# Side-chain substitutions in a minibinder for a PB1 domain-containing protein

The target was a PB1 domain-containing protein from Paniceae.

Target sequence: MDPNSTFLVKVKLFGNPTRKELKPVEFDKVIDCDLINFMDFIQSIVDQYPPGYLEVAHIQYYDEELKTFPEVECDKDLMSMFAKHGQTKVVLMFIQYCHHLNHMSVSVSGTIMFKTSLEA

Starting binder: NPMSPEEIRDENLILRLAALAEIMSWEELEEIFLKNMKGPGLREKLRRLRRFVEERRREAARQ

Structure prediction before any mutation:
Amino acid sequence: MDPNSTFLVKVKLFGNPTRKELKPVEFDKVIDCDLINFMDFIQSIVDQYPPGYLEVAHIQYYDEELKTFPEVECDKDLMSMFAKHGQTKVVLMFIQYCHHLNHMSVSVSGTIMFKTSLEA
Amino acid sequence: NPMSPEEIRDENLILRLAALAEIMSWEELEEIFLKNMKGPGLREKLRRLRRFVEERRREAARQ
């Protein structure tokens, strides 16, 4: 991996808040920003930690400089996130699964990514 | 749940900040909260954050 384009993404993944679970699932992803796009990044997480029925992902990272949580909804946002962390190469990311009826800021890309089957 | 969009936004921010309790002081968490939380009832929401931070730290101490 090229160290100049490789980032450690520390993910805190929260399930639907109605499930009364306060503790996120925590895991790390080592990402080469020159080889990844947003849809593939999210799909890799969903494959391992699938959302519930009709749940969508809301993705944010911590911006230590501004003390805010910018959203990641597309390739441009993902690349901006990596550019912001060019010195540290470490990103704190927060992913929240939420039912699409309860999540008013759901992006179209997020909705497409997280349709789940009712096969059970 | 019957949460409004604003309540969902507020709860998600509180949960994110509580998840940082193990690497940030209360003073740092309070600063970030005040920077990002909008709308009425800030005192009640800050109290809710403090409760989640204390619970998160209690759970971490059991490990």

All structures and binding outcomes described here were computed predictions, and none was measured.

Candidate 1. The starting binder, which served as the first reference, received E31I and F52L. Its E31, in helix 2, had rested against target K67, while F52, in helix 3, had grazed target L22. The prediction marked the pair as a probable improvement, and it became the reference. I31 still met K67, and L52 had no lasting target contact. Isoleucine may have suited the hydrocarbon stem of the lysine, but the two effects could not be separated.

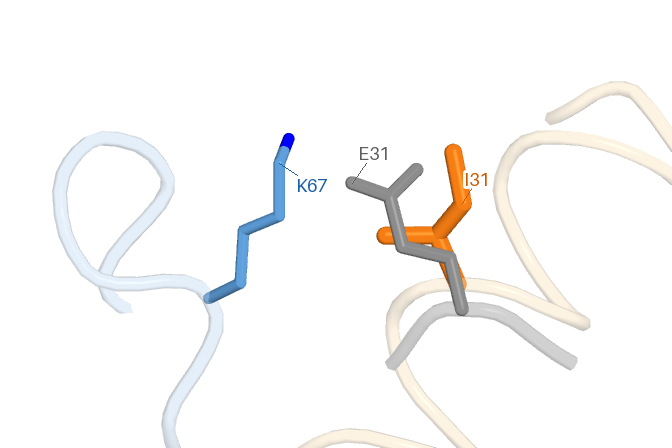
E31I beside target K67, with the old side chain in gray, the new one in orange and target residues in blue. The close-ups each come from a single predicted structure, whose polar contacts are dashed; the text follows the consensus of the predictions, so the two can differ.

Candidate 2. R16N and E59Q altered two charged binder residues. R16, in helix 1, had hydrogen-bonded to target Q60 and lain against F69 and F94; E59, in helix 3, had formed a salt bridge with target K23. Following these substitutions, the target was predicted to be bound about as well as by the reference, which was kept. N16 preserved those contacts and added a hydrogen bond to target Q96, while Q59 lost the bridge. Either neither charge mattered much, or gain and loss cancelled.

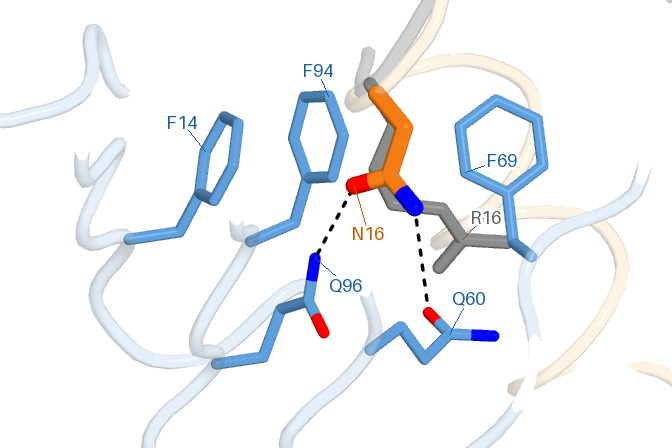
R16N with target F14, Q60, F69, F94 and Q96.

Candidate 3. R56Y replaced a helix 3 arginine that had paired with target E26 but also stood near the positively charged target K12. Predicted binding stayed put, as did the reference. Y56 leaned on target K23. Giving up an attraction and a repulsion together plausibly left little net change.

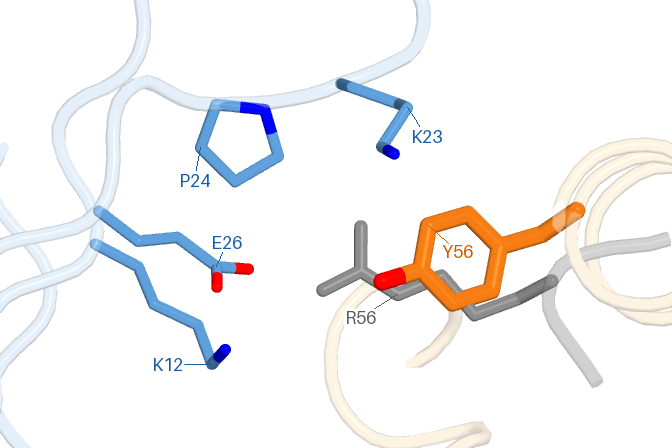
R56Y with target K12, K23, P24 and E26.

Candidate 4. L20W was combined with E59Q. Binder L20, in helix 1, had sat against target F94, and E59 had paired with target K23. For this pair, predicted binding was far lower, and it was set aside. No reliable bound arrangement emerged. Since E59Q had been tolerated in candidate 2, the likelier cause was a tryptophan too bulky for the space beside F94.

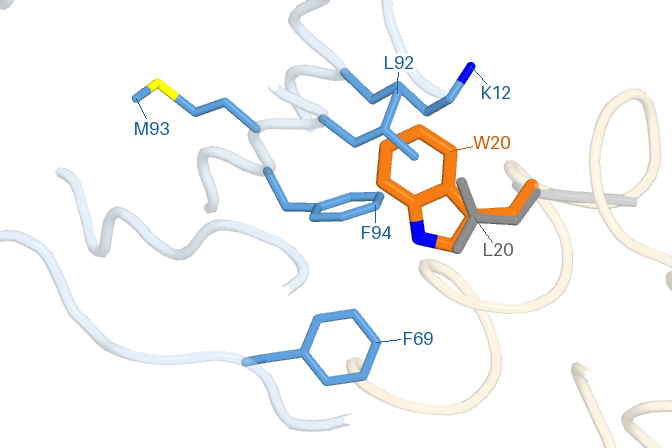
L20W, laid onto the earlier design's pose, with target K12, F69, L92, M93 and F94.

Candidate 5. R16I came with R43E. Binder R16 had engaged target Q60, F69 and F94, whereas R43, in helix 3, had no regular partner on the target. Relative to the reference, the variant improved predicted binding, and both substitutions were carried forward. I16 gave up the Q60 hydrogen bond but touched F69, F94 and Q96, and binder N12 gained hydrogen bonds to target Q96. A branched hydrocarbon probably suited the two aromatic rings, although R43E, still away from the interface, may have contributed.

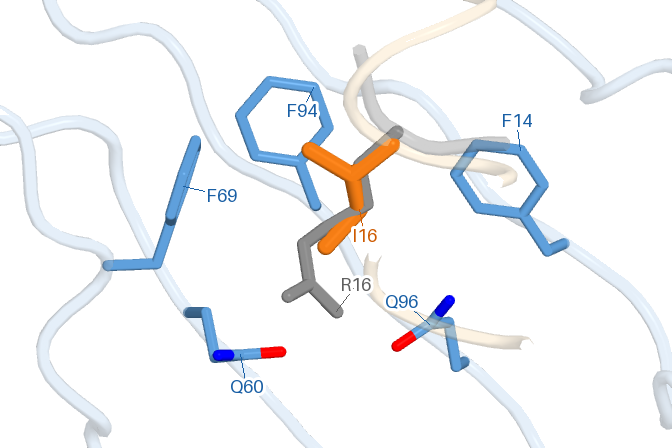
R16I with target F14, Q60, F69, F94 and Q96.

Candidate 6. L15S was paired with I31E. Binder L15, in helix 1, had nestled against target F14 and L22, and I31 by then only brushed target K67. The pair was rated as probably a far weaker binder and was not kept. The complex could not be modelled with confidence. Glutamate at 31 had been compatible with binding in the starting model, so suspicion fell on serine, too small and polar to cover the nonpolar patch.

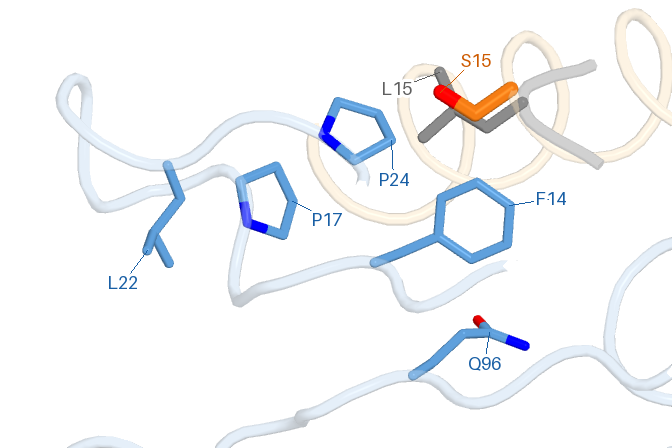
L15S with target F14, P17, L22, P24 and Q96.

Candidate 7. N12W and K35F introduced two aromatic rings. Binder N12, in helix 1, had lain against target Q96 and hydrogen-bonded to it; K35, in helix 2, had run alongside target K67. After these substitutions, the target was predicted to be bound less well than by the reference, which stood. W12 touched target F14, P17 and Q96 without the hydrogen bonds, and F35 still met K67. Binder E22 also lost its salt bridge to target K12. The added nonpolar contact apparently did not repay the polar losses.

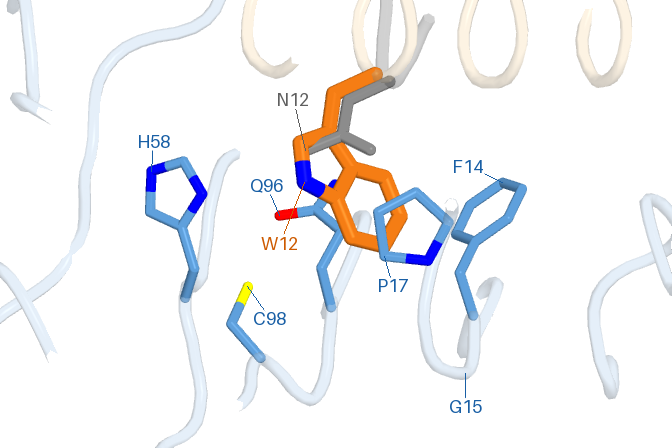
N12W with target F14, G15, P17, H58, Q96 and C98.

Candidate 8. L20F and I32L changed two nonpolar binder residues. L20 had contacted target F69 and F94, and I32, in helix 2, had spanned target Y62, K67 and F69. Predicted binding went down sharply, and the pair was dropped. F20 reached Y62 and L92 as well as its former partners, but L32 lost F69, and binder N12 lost a hydrogen bond to target Q96. The larger ring may have wedged the surfaces out of register despite touching more residues.

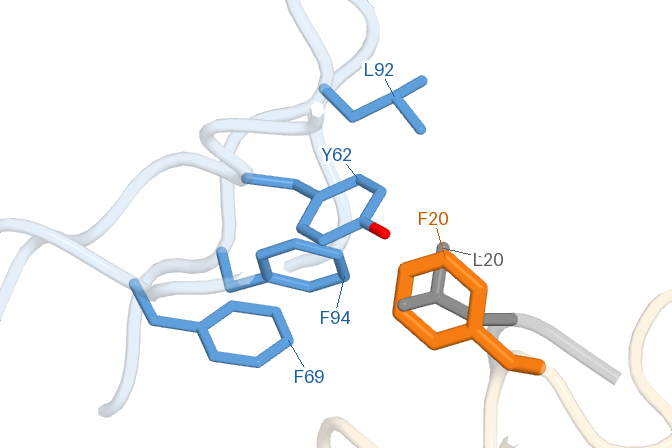
L20F with target Y62, F69, L92 and F94.

Candidate 9. N12L and K35G replaced the binder residues that had hydrogen-bonded to target Q96 and flanked target K67, respectively. For this variant, computed binding was lower, leaving the reference unchanged. L12 touched target H58 and Q96 but made no hydrogen bond, and G35 offered K67 nothing. Either loss could have been responsible, and glycine may also have loosened helix 2.

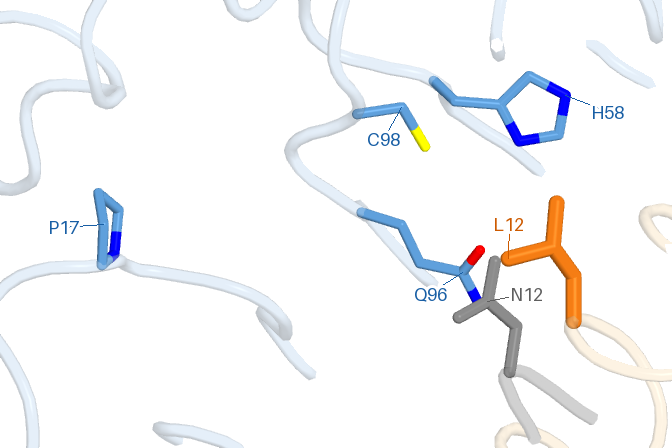
N12L with target P17, H58, Q96 and C98.

Candidate 10. P5K, in helix 1, and L34R, in helix 2, affected binder positions with no persistent target contact. The variant did essentially nothing to predicted binding and was not adopted. K5 reached target M104, R34 stayed clear of the target, and binder K35 slipped off target K67. These peripheral positions seemed able to carry a charge without benefit or harm.

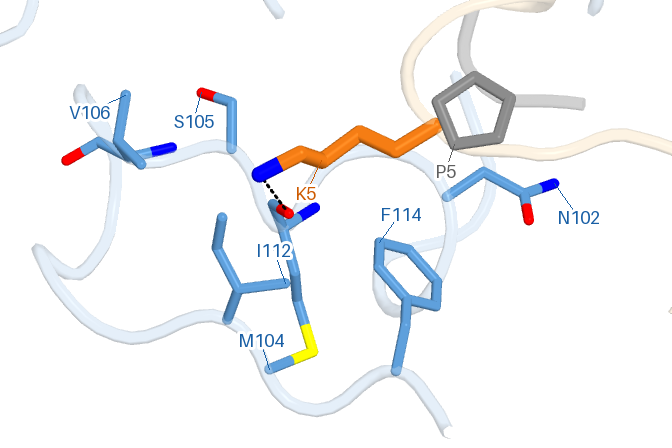
P5K with target N102, M104, S105, V106, I112 and F114.

Candidate 11. I8F was combined with I32L. Binder I8, in helix 1, had touched target N102, and I32 had met target Y62, K67 and F69. The prediction was of a probably neutral change, so the reference remained. F8 lay against target P17, H58 and C98, while L32 again lost F69. Unless F8 had compensated, I32L was fairly harmless, which pointed to L20F as the main liability in candidate 8.

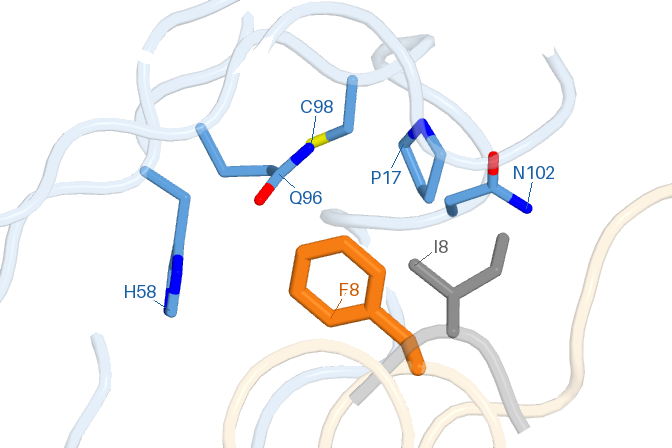
I8F with target P17, H58, Q96, C98 and N102.

Candidate 12. L17V and K35P altered helices 1 and 2, where binder L17 had rested on target F69 and K35 on target K67. With both in place, the target was predicted to be bound far less well than by the reference, and neither was retained. V17 still touched F69, whereas P35 lost K67. Proline lacks the backbone amide hydrogen that a helix needs and may have distorted helix 2, though the shorter valine could have shared the blame.

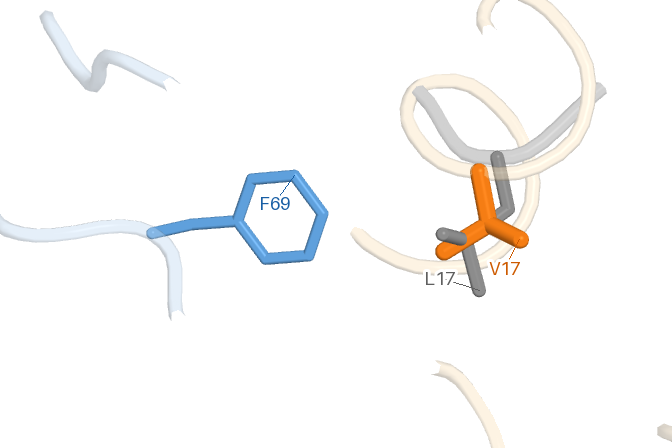
L17V with target F69.

Candidate 13. E11P and L20K both fell in helix 1. Binder E11 had skimmed target P17 and L22, and L20 had contacted target F69 and F94. Predicted binding fell steeply, and the reference was kept. The calculation found no convincing placement for the binder. A proline within the helix and a charge against aromatic rings were each plausible causes.

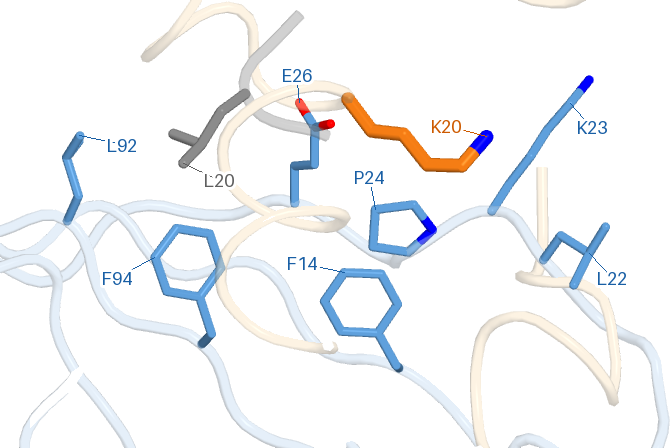
L20K, laid onto the earlier design's pose, with target F14, L22, K23, P24, E26, L92 and F94.

Candidate 14. N12R alone replaced the binder asparagine that had hydrogen-bonded to target Q96. For N12R, predicted binding was steady, and the reference did not change. R12 still touched Q96 but now hydrogen-bonded to target H58. Together with the tryptophan and leucine variants, this suggested that position 12 could accept a larger side chain provided it found a polar partner, although those two variants had also altered position 35.

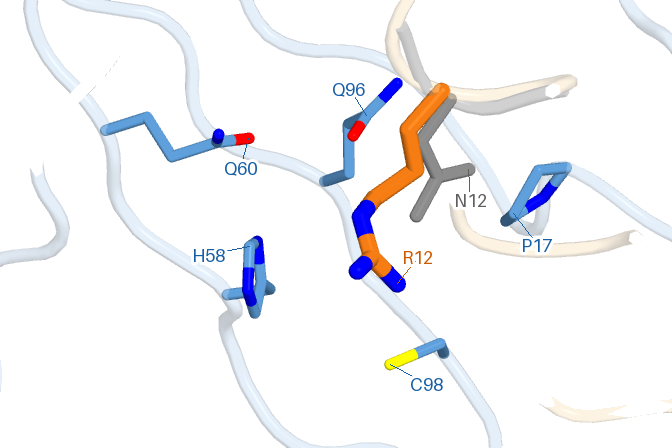
N12R with target P17, H58, Q60, Q96 and C98.

Candidate 15. N36Q came with R56D. Binder N36, in helix 2, had hydrogen-bonded to the backbone of target K67 and touched F69; R56 by then made only glancing contact with target P24. The variant greatly reduced predicted binding relative to the reference and was discarded. Q36 merely skirted target K67, T68 and F69, and D56 had no stable contact. Binder I32 also lost target Y62, and K35 lost K67. One extra methylene probably put the amide out of position for its hydrogen bond, though the charge reversal at 56 was not tested separately.

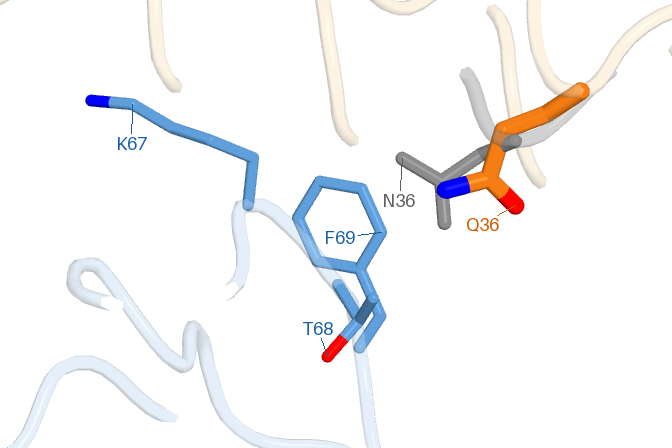
N36Q with target K67, T68 and F69.

Candidate 16. A19S added a hydroxyl to a helix 1 residue that had lain against target K12. It was predicted to be probably a better binder and became the reference. S19 kept that contact, gained a backbone hydrogen bond with K12 and also touched target F14 and P24, while binder E22 lost its salt bridge to K12. As the only substitution, serine accounted for the gain, perhaps by filling a small space more snugly and suiting the polar lysine.

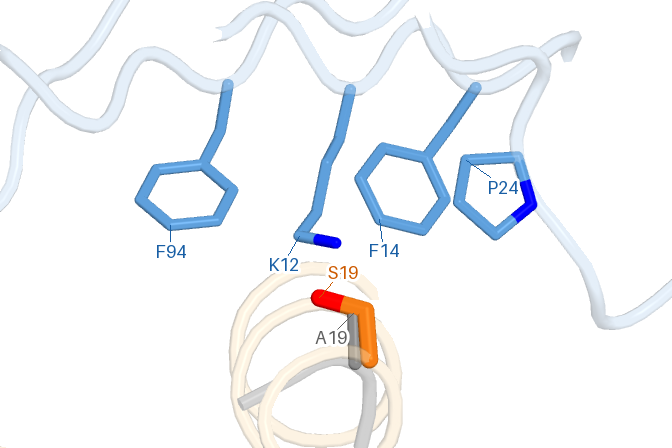
A19S with target K12, F14, P24 and F94.

Candidate 17. L20F was joined by N36G. Binder L20 had contacted target F94, and N36 had hydrogen-bonded to the backbone of target K67. Following these substitutions, the target was predicted to be bound much more weakly than by the reference, which was retained. The binder took a different pose, with F20 among target Y62, F69, L92 and F94 and G36 out of steady contact. Crowding at 20 and the loss of the anchor at 36 may both have moved it.

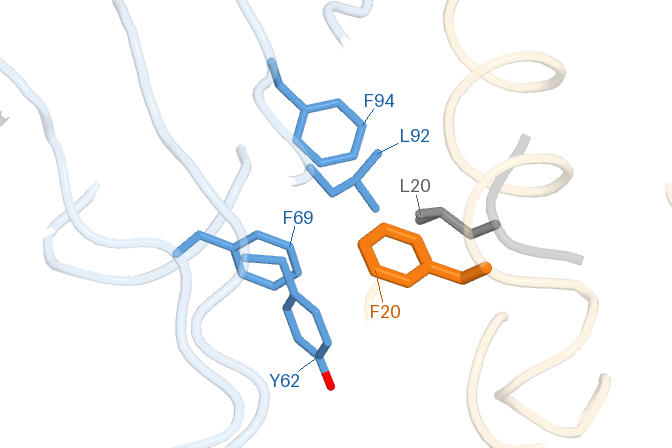
L20F, with the old binder laid onto the new pose, beside target Y62, F69, L92 and F94.

The best design overall was candidate 16, which carried R16I, A19S, E31I, R43E and F52L. Its interface was modelled with confidence, and it was predicted to bind far better than the starting binder.

Final binder: NPMSPEEIRDENLILILASLAEIMSWEELEIIFLKNMKGPGLEEKLRRLRRLVEERRREAARQ

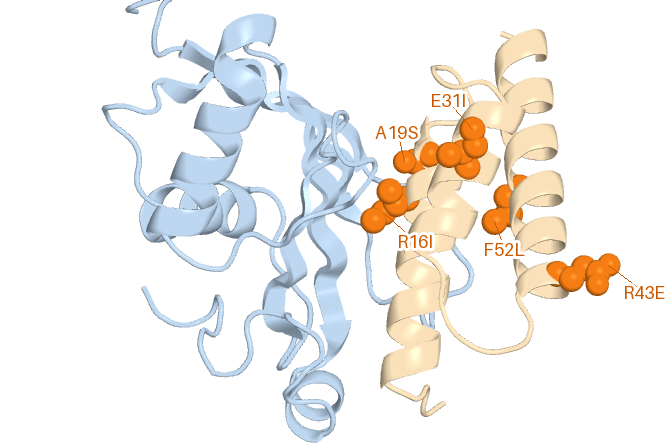
The final complex, with the target in pale blue, the binder in pale orange and the side chains that differ from the start as orange spheres.

The predictions favored a row of medium-sized aliphatic side chains on helix 1, facing the target's aromatic residues: L15 against F14 and L22, I16 against F14, F69 and F94, L13 and L17 against F69, and L20 against F94. Binder M24 and I32 extended this cover to target Y62, with I32 also meeting K67 and F69. Position 20 appeared particularly exacting, since every variant with phenylalanine, tryptophan or lysine there fared far worse, though each carried a second substitution.

Around this core, the predictions favored well-placed polar groups: a small serine at binder position 19 beside target K12, a hydrogen-bonding residue at 12 near target H58, Q60 and Q96, and asparagine at 36 to reach the backbone of target K67. Binder positions 5, 8, 34 and 59 seemed more permissive. The changes to avoid, on these predictions, were extra bulk or charge at 20, a small polar residue at 15, purely nonpolar residues at 12, a longer or absent side chain at 36, and proline or glycine within the contacting helices.